A loop valine sits at the heart of this site, touched by three side chains of the starting nanobody and accompanied by histidines, acidic residues and small hydrophobic groups. The target is a Cupin 2 conserved barrel domain-containing protein.

Target sequence: MNTFGSNGSRVAGIGAVTDAHVAALSLERGGVIARHPAVGHQLFVVVSGTAEVSGADAAPVTITAGQAALWEPDESHDTRSVQGMTAFVIEGTLERT

Starting nanobody (VHH): QVQLVESGGGSVQAGGSLRLSCAASGRTSGLYFMAWFRQAPGKERENVAVIDLKNGKAYYAESVKGRFTISRDNAKNTVYLQMNSLKPEDTAVYYCAAIVGYRFNPTDASNYDYWGQGTQVTVSS

Folding the sequences together gives this model.
């Protein structure tokens, strides 16, 4: 699992995605997305609130608005949010520069 | 408003191969994932493979990884499961399933909107 974003920055480059689905996601206060595998690359971009995310390492990382997590193909991952959050999920072919 | 029809099931000896097909019809433009599930007698239905219909990326259950291949033909709205090196443990009814829209866990059968009637696969030792 990789995470992206800069504290105090208005712009953070992540990469280019092709042939992608984009979905909006919200978790209510205390919401959990139970551990499951990624199909292809999955980019998880927090729009509001906070998320605790973990990947294959199972070490959780807290990400907030403007930050993102990237899960690799087949990577087992989970997400939770104590206070609630909104995010975009982008699943496609990732090309990082 | 989506119908799924499986074909290609049958009986083979251990070490053999089968190719399953699943044809989708109806309002198919919104399909996000298609998948194969299987159910053996006395067991719960389990995910075998998932394919993203936009980009062709696939996920495989650990028990079939390296032996089974999921693929698509978008022009025919058809998904295939090539099953090689079959084992008696692969004996089950195989179901095709499809999701409209995003679901965070496409290996969970409860997230699937549409199901085929199933096709029997029997692998004898």
């Amino acid at each position: 699992m990789n995470t992206f974003g800069s504290n105090g920055s208005r712009v953070a480059g992540i990469g280019a995605v092709t042939d992608a689905h984009v979905a909006a996601l919200s978790l209510e206060r205390g919401g959990v997305i139970a551990r499951h595998p990624a199909v292809g690359h999955q980019l998880f971009v927090v729009v509001s609130g906070t998320a605790e995310v973990s990947g294959a390492d199972a070490a959780p990382v807290t990400i907030t608005a403007g930050q993102a997590a990237l899960w690799e193909p087949d990577e087992s991952h989970d997400t939770r949010s104590v206070q609630g959050m909104t995010a975009f999920v982008i699943e496609g072919t990732l090309e990082r520069t | 408003q989506v119908q799924l029809v499986e074909s290609g099931g049958g009986s083979v000896q251990a070490g053999g191969s089968l190719r399953l097909s699943c044809a989708a019809s109806g309002r198919t433009s919104g399909l996000y994932f298609m998948a194969w599930f299987r159910q053996a007698p006395g067991k719960e239905r389990e995910n075998v493979a998932v394919i993203d219909l936009k980009n062709g990326k696939a996920y495989y259950a650990e028990s079939v990884k390296g032996r089974f291949t999921i693929s698509r033909d978008n022009a025919k709205n058809t998904v295939y499961l090539q099953m090689n090196s079959l084992k008696p443990e692969d004996t089950a009814v195989y179901y095709c399933a499809a999701i409209v829209g995003y679901r965070f866990n496409p290996t969970d059968a409860s997230n699937y909107d549409y199901w085929g009637q199933g096709t029997q696969v029997t692998v004898s030792s």

Every structure and binding outcome here comes from prediction, not measurement. Numbering runs sequentially along each chain, without an antibody scheme. All changes are in the binder, and each design is compared with the parent sequence, meaning the best so far.

Q: How would binding to the target shift if the binder took on F33Y+N105W?

A: It would likely weaken sharply. In the parent sequence, F33 in CDR1 rests on target V39, and N105 in CDR3 lies against target H36. The design cannot be placed reliably on the target. Tryptophan may be too bulky beside H36, but its effect cannot be separated from that of the added hydroxyl at 33.

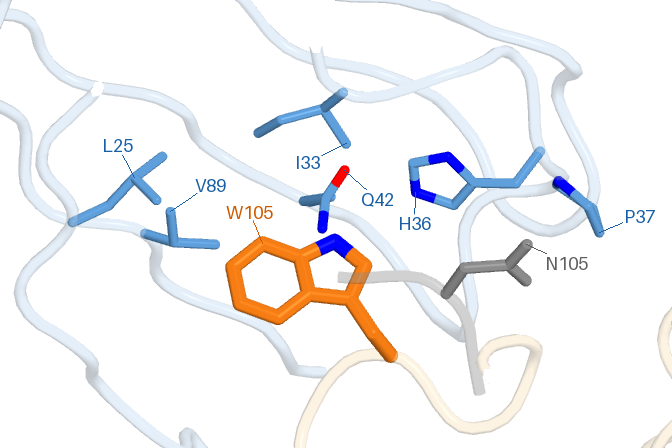
N105W near target H36 and P37, with the old side chain gray, the new one orange and target residues blue. Each close-up shows one of several predicted models, with close polar atoms joined by dashes; the description keeps to bonds found in a majority of the models.

Q: How would K57R+A58T change the binder's engagement with the target?

A: It greatly weakens predicted engagement. In CDR2, K57 lies across target V39 and G40, while A58 only grazes target V39 and D74. Arginine keeps the charge but broadens the tip, and threonine adds a branch. With no dependable complex to inspect, the cause stays open.

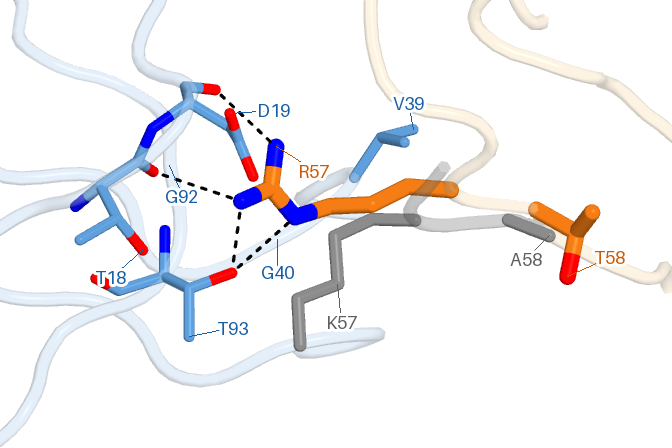
K57R+A58T beside target V39, G40 and T93.

Q: Is the F33P+A58V variant going to bind the target worse?

A: Yes, it is predicted to be far worse. Proline removes the aromatic ring that meets target V39 and constrains the backbone, while valine enlarges a residue at the margin of the interface. Either could disturb the fit, and no convincing binding position emerges.

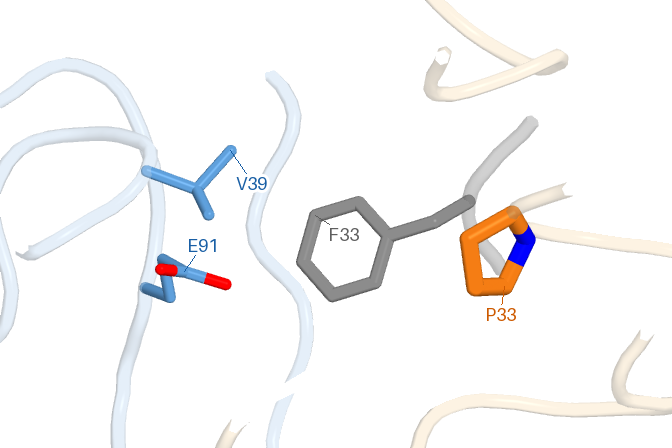
F33P beside target V39 and E91.

Q: How would binding shift if the binder took on Y32F+Y59W?

A: It would probably fall a long way. Y32 in CDR1 touches target H21 and hydrogen-bonds to target E91, using a hydroxyl that phenylalanine lacks. Y59 in CDR2 sits against target P37, where tryptophan would need more room. The design's placement is uncertain, so both explanations are tentative.

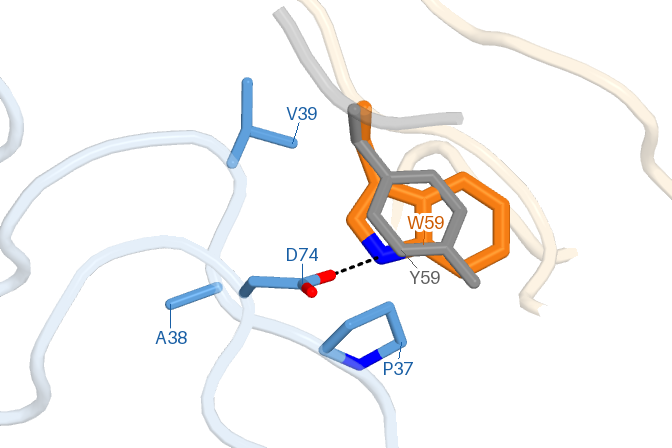
Y59W near target P37, V39 and D74.

Q: How would K54D+F104L change engagement with the target?

A: It weakens computed engagement severely. K54 in CDR2 lies against target D19 and H21, so aspartate would bring a negative charge near another acid. F104 in CDR3 covers target I33 and makes a backbone hydrogen bond to target H36. Leucine could keep that bond but offers less hydrophobic surface. No trustworthy complex is available to test these ideas.

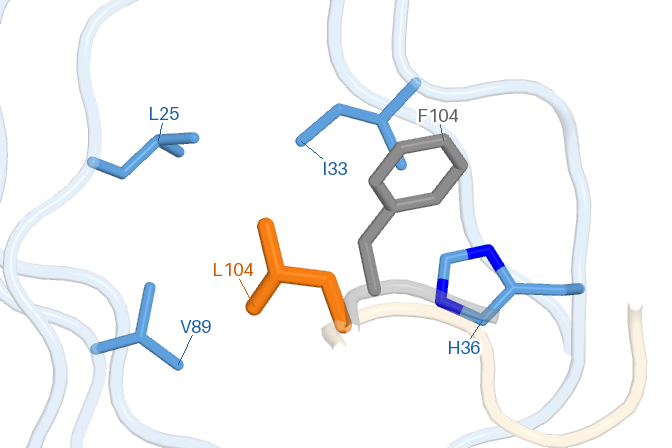
F104L among target L25, I33, H36 and V89.

Q: Is the Y32W+K57R variant going to bind worse?

A: Yes, much worse in the prediction. Tryptophan gives up the tyrosine hydroxyl that reaches target E91, and arginine again replaces the lysine over target V39 and G40. The design finds no clear position. K57R now features in two losses, though each time with another change that could be responsible.

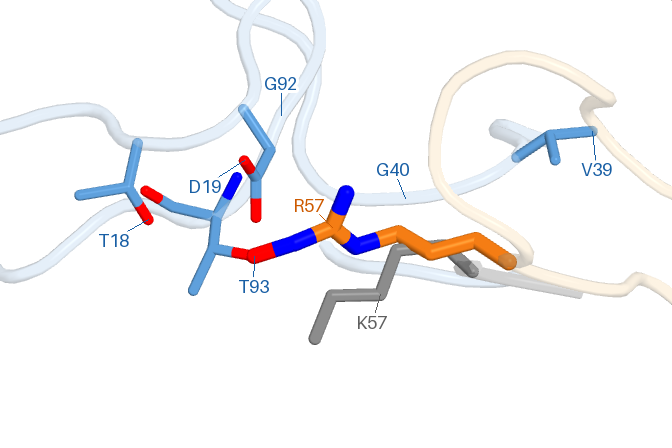
K57R near target V39, G40 and G92.

Q: How would binding shift with D52E+K54R?

A: It would likely drop steeply. D52 in CDR2 hydrogen-bonds to target H21 and sits close to the like charge of target E91, while binder K54 leans on target D19 and H21. Both changes preserve charge and add length. Spacing may therefore matter here, although the design's own geometry is unresolved.

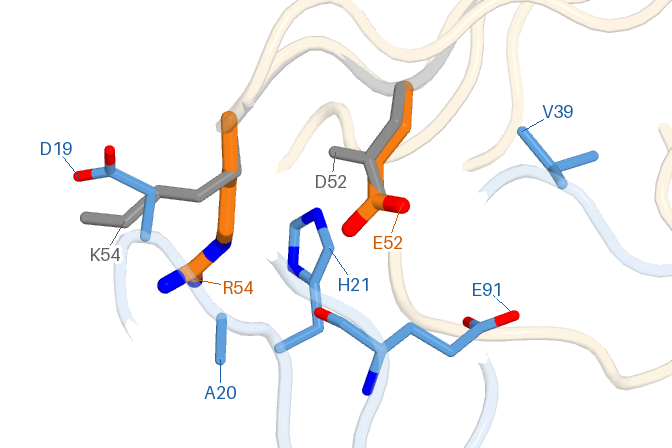
D52E+K54R, overlaid on the parent sequence's pose, near target D19, H21 and E91.

Q: How would D52E+P106L change the binder's engagement?

A: It is expected to weaken engagement greatly. The longer acid might lose its bond to target H21 or approach target E91 too closely. P106 in CDR3 only brushes target V39, but its rigid ring may help shape the loop. Without a credible bound structure, neither change can be singled out.

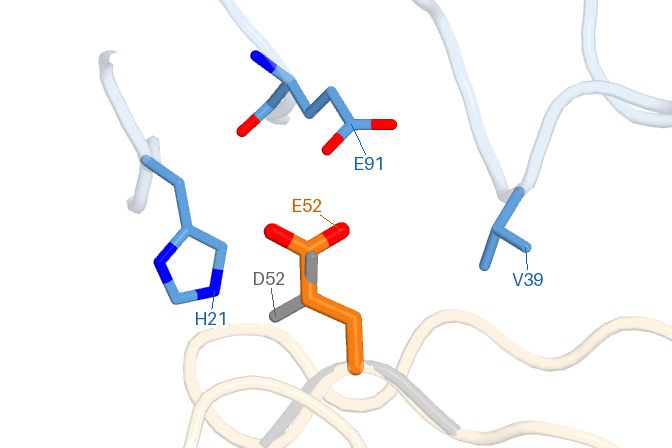
D52E, overlaid on the parent sequence's pose, near target H21, V39 and E91.

Q: Is the D52Y+K54Y variant going to bind the target worse?

A: Yes, predicted binding is far worse. Removing the acid at 52 should ease any repulsion from target E91, but two large rings now replace the side chains fitted against target D19 and H21. Crowding is a plausible cause, though the design cannot be positioned with confidence.

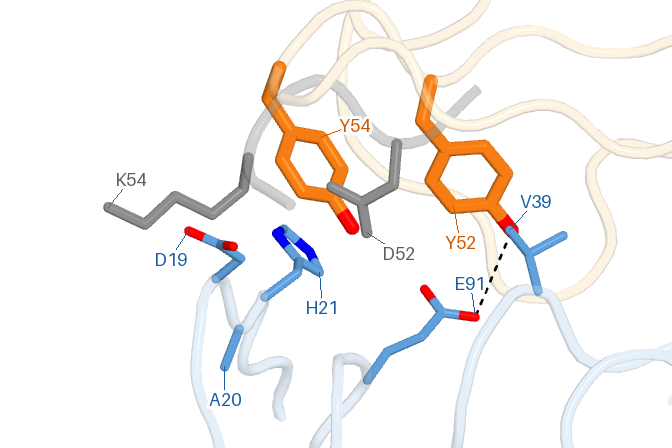
D52Y+K54Y beside target D19, A20, H21 and E91.

Q: How would binding shift if the binder took on K57F+Y59H?

A: It would probably strengthen, and this design becomes the parent sequence. F57 keeps the lysine's contacts with target V39 and G40 and extends to H41, P73 and T93. H59 stays against target P37 and adds a hydrogen bond to target D74.

A flat, nonpolar ring seems suited to the surface around the glycine, while histidine offers both a ring for the proline and a donor for the acid. The changes arrive together, so the gain belongs to the pair.

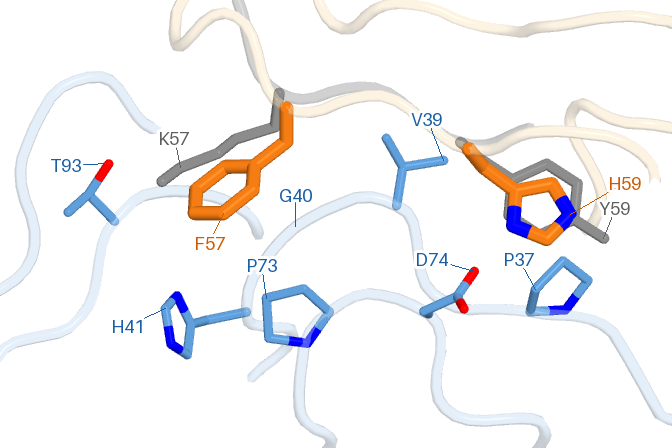
K57F+Y59H with target P37, V39, G40, H41, P73, D74 and T93.

Q: How would F57M+Y102K change engagement with the target?

A: It sharply weakens modelled engagement. Methionine trades the broad ring at 57 for a flexible chain. Y102 in CDR3 rests on target A23 and V89, nonpolar residues that offer little to a lysine's charge. Lost packing at either position could explain the result, but no reliable complex confirms it.

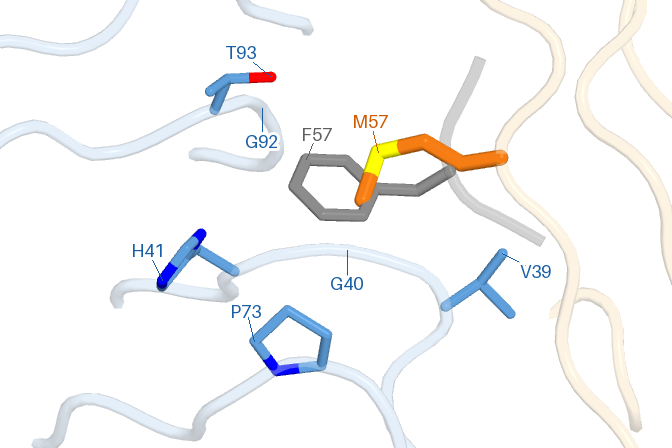
F57M near target G40, H41, P73 and T93.

Q: Is the D52I+F57R variant going to bind worse?

A: Yes, it is computed to be far worse. I52 touches target V39 and E91 but cannot make the aspartate's hydrogen bond to target H21. R57 keeps target V39, G40 and P73 while losing H41 and T93. Binder N55 also loses its hydrogen bond to the backbone of target D19. New contacts, from binder H59 to target V39 and binder Y102 to target H21, apparently fail to compensate.

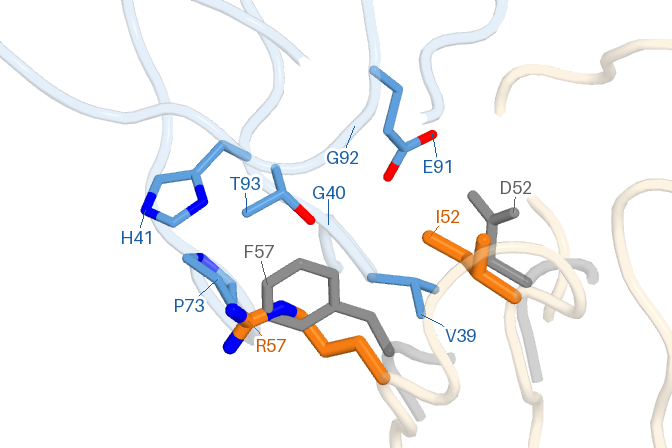
D52I+F57R near target V39, G40, P73 and E91.

Q: How would binding shift if the binder took on Y32A+F33Y?

A: It would likely strengthen, and both changes join K57F+Y59H in the parent sequence. Going in, Y32 touches target H21 but no longer bonds to target E91. A32 hardly reaches H21, and Y33 rests on target V39 as phenylalanine does. The gains appear in CDR3, where Y102 now meets target H21 and P106 settles against target V39.

Trimming residue 32 may make room for that loop, though neither change is tested alone. The result also shows that tyrosine at 33 can be accommodated, which casts suspicion on the tryptophan in F33Y+N105W without proving its role.

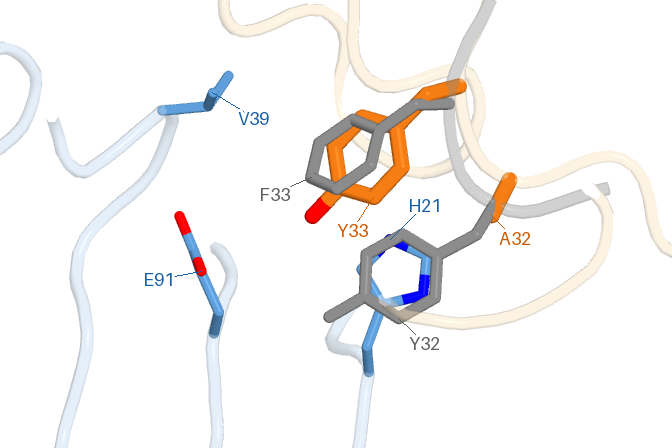
Y32A+F33Y beside target H21, V39 and E91.

Q: How would Y33W+N55R change the binder's engagement?

A: It weakens predicted engagement by a wide margin. The short amide of N55 in CDR2 hydrogen-bonds to the backbone of target D19, a geometry that arginine may struggle to match despite its attractive charge. Tryptophan also adds bulk against target V39. The design has no well-defined placement, so these remain inferences.

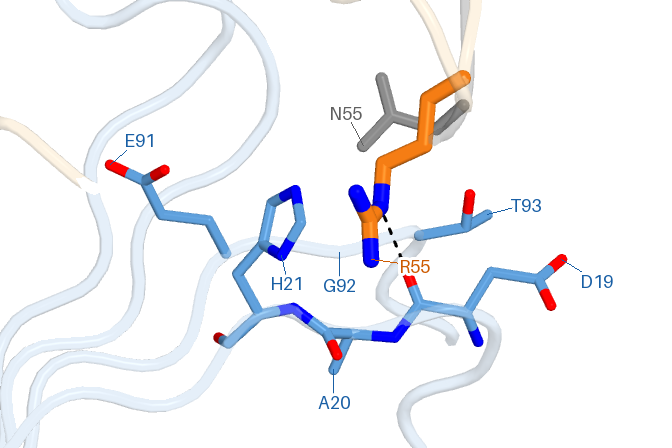
N55R near target D19, A20 and H21.

Q: Is the K54G+Y102R variant going to bind the target worse?

A: Yes, it is expected to be much worse. In the parent sequence, Y102 covers target H21, A23, V89 and E91 and hydrogen-bonds to E91. R102 forms a salt bridge with E91 and a hydrogen bond to H21, but leaves V89. G54 gives up most of the lysine's contact with target D19, A20 and H21.

Elsewhere, binder Y33 gains a bond to target E91 and binder H59 reaches target V39. However, binder D52 and F57 lose packing on target H21 and T93 respectively, and binder N55 loses its bond to the target backbone. The new polar contacts seem too little to offset these scattered losses.

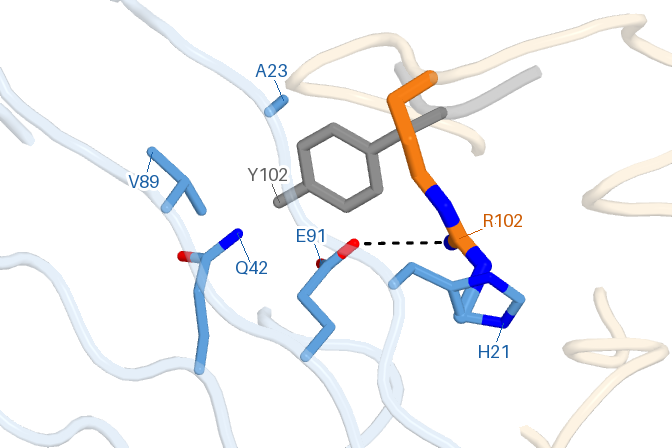
Y102R among target H21, A23, V89 and E91.

Q: How would binding shift with F104R+N105D?

A: It would probably weaken, though less drastically than in the other losses. F104 by now fills a hydrophobic patch of target L25, I33 and V89. R104 keeps only I33 and the backbone hydrogen bond to target H36, while D105 touches H36 just as asparagine does. Reduced nonpolar contact is the likeliest reason, although the new acid may contribute.

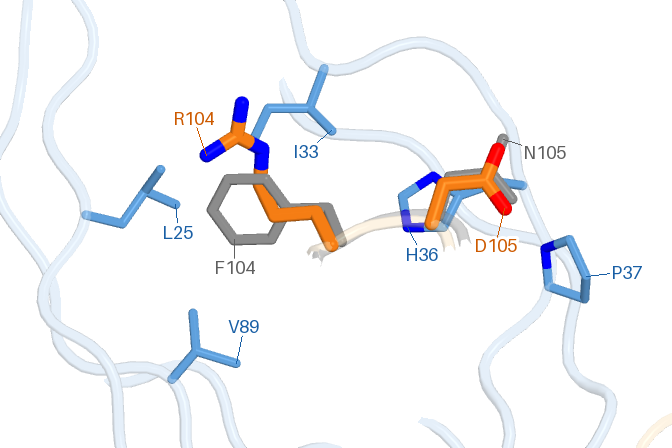
F104R+N105D near target L25, I33, H36 and V89.

Q: How would F57I+Y102S change engagement with the target?

A: It greatly weakens computed engagement. I57 reaches only target V39 and G40, suggesting that hydrophobicity without the ring's breadth is insufficient. S102 hydrogen-bonds to the backbone of target V22 but loses all of the tyrosine's packing. Binder Y33 picks up contact with target H21 and a bond to target E91, apparently a poor exchange for two aromatic rings.

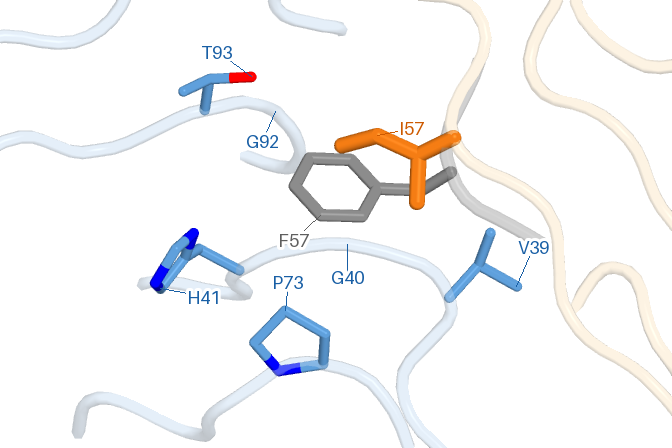
F57I near target V39, G40, H41, P73 and T93.

The best design overall carries Y32A+F33Y+K57F+Y59H. Its predicted binding is far better than that of the starting nanobody, and its interface is modelled with moderate confidence.

Final sequence: QVQLVESGGGSVQAGGSLRLSCAASGRTSGLAYMAWFRQAPGKERENVAVIDLKNGFAHYAESVKGRFTISRDNAKNTVYLQMNSLKPEDTAVYYCAAIVGYRFNPTDASNYDYWGQGTQVTVSS

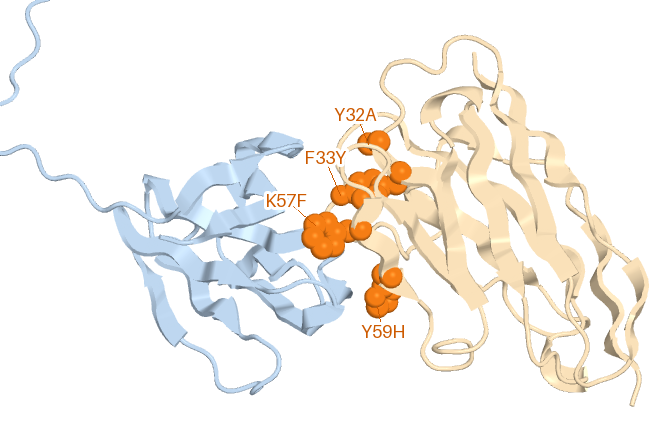
The final complex, with the target pale blue, the binder pale orange and the side chains of Y32A+F33Y+K57F+Y59H as orange spheres.

Because every change comes in a pair, preferences at single positions are inferred. The predictions favor aromatic side chains at three main binder positions: F57 across target V39, G40, H41, P73 and T93; Y102 over target H21, A23, V89 and E91; and F104 on target L25, I33 and V89. They also favor a small residue at 32 paired with Y33, which joins binder P106 against target V39.

Around that packing, the predictions favor polar groups of modest length: binder D52 for target H21, binder N55 for the backbone of target D19, and binder H59 for target D74. Binder K54 lies along target D19, A20 and H21, while the compact binder residues N105 and T107 meet target H36 and P37.

The changes to avoid, on these predictions, are charged or smaller replacements for the three main rings, bulkier side chains at 52, 54 and 55, and tryptophan at 32, 33, 59 or 105. Even a new salt bridge is not favored when it comes at the cost of packing and existing hydrogen bonds.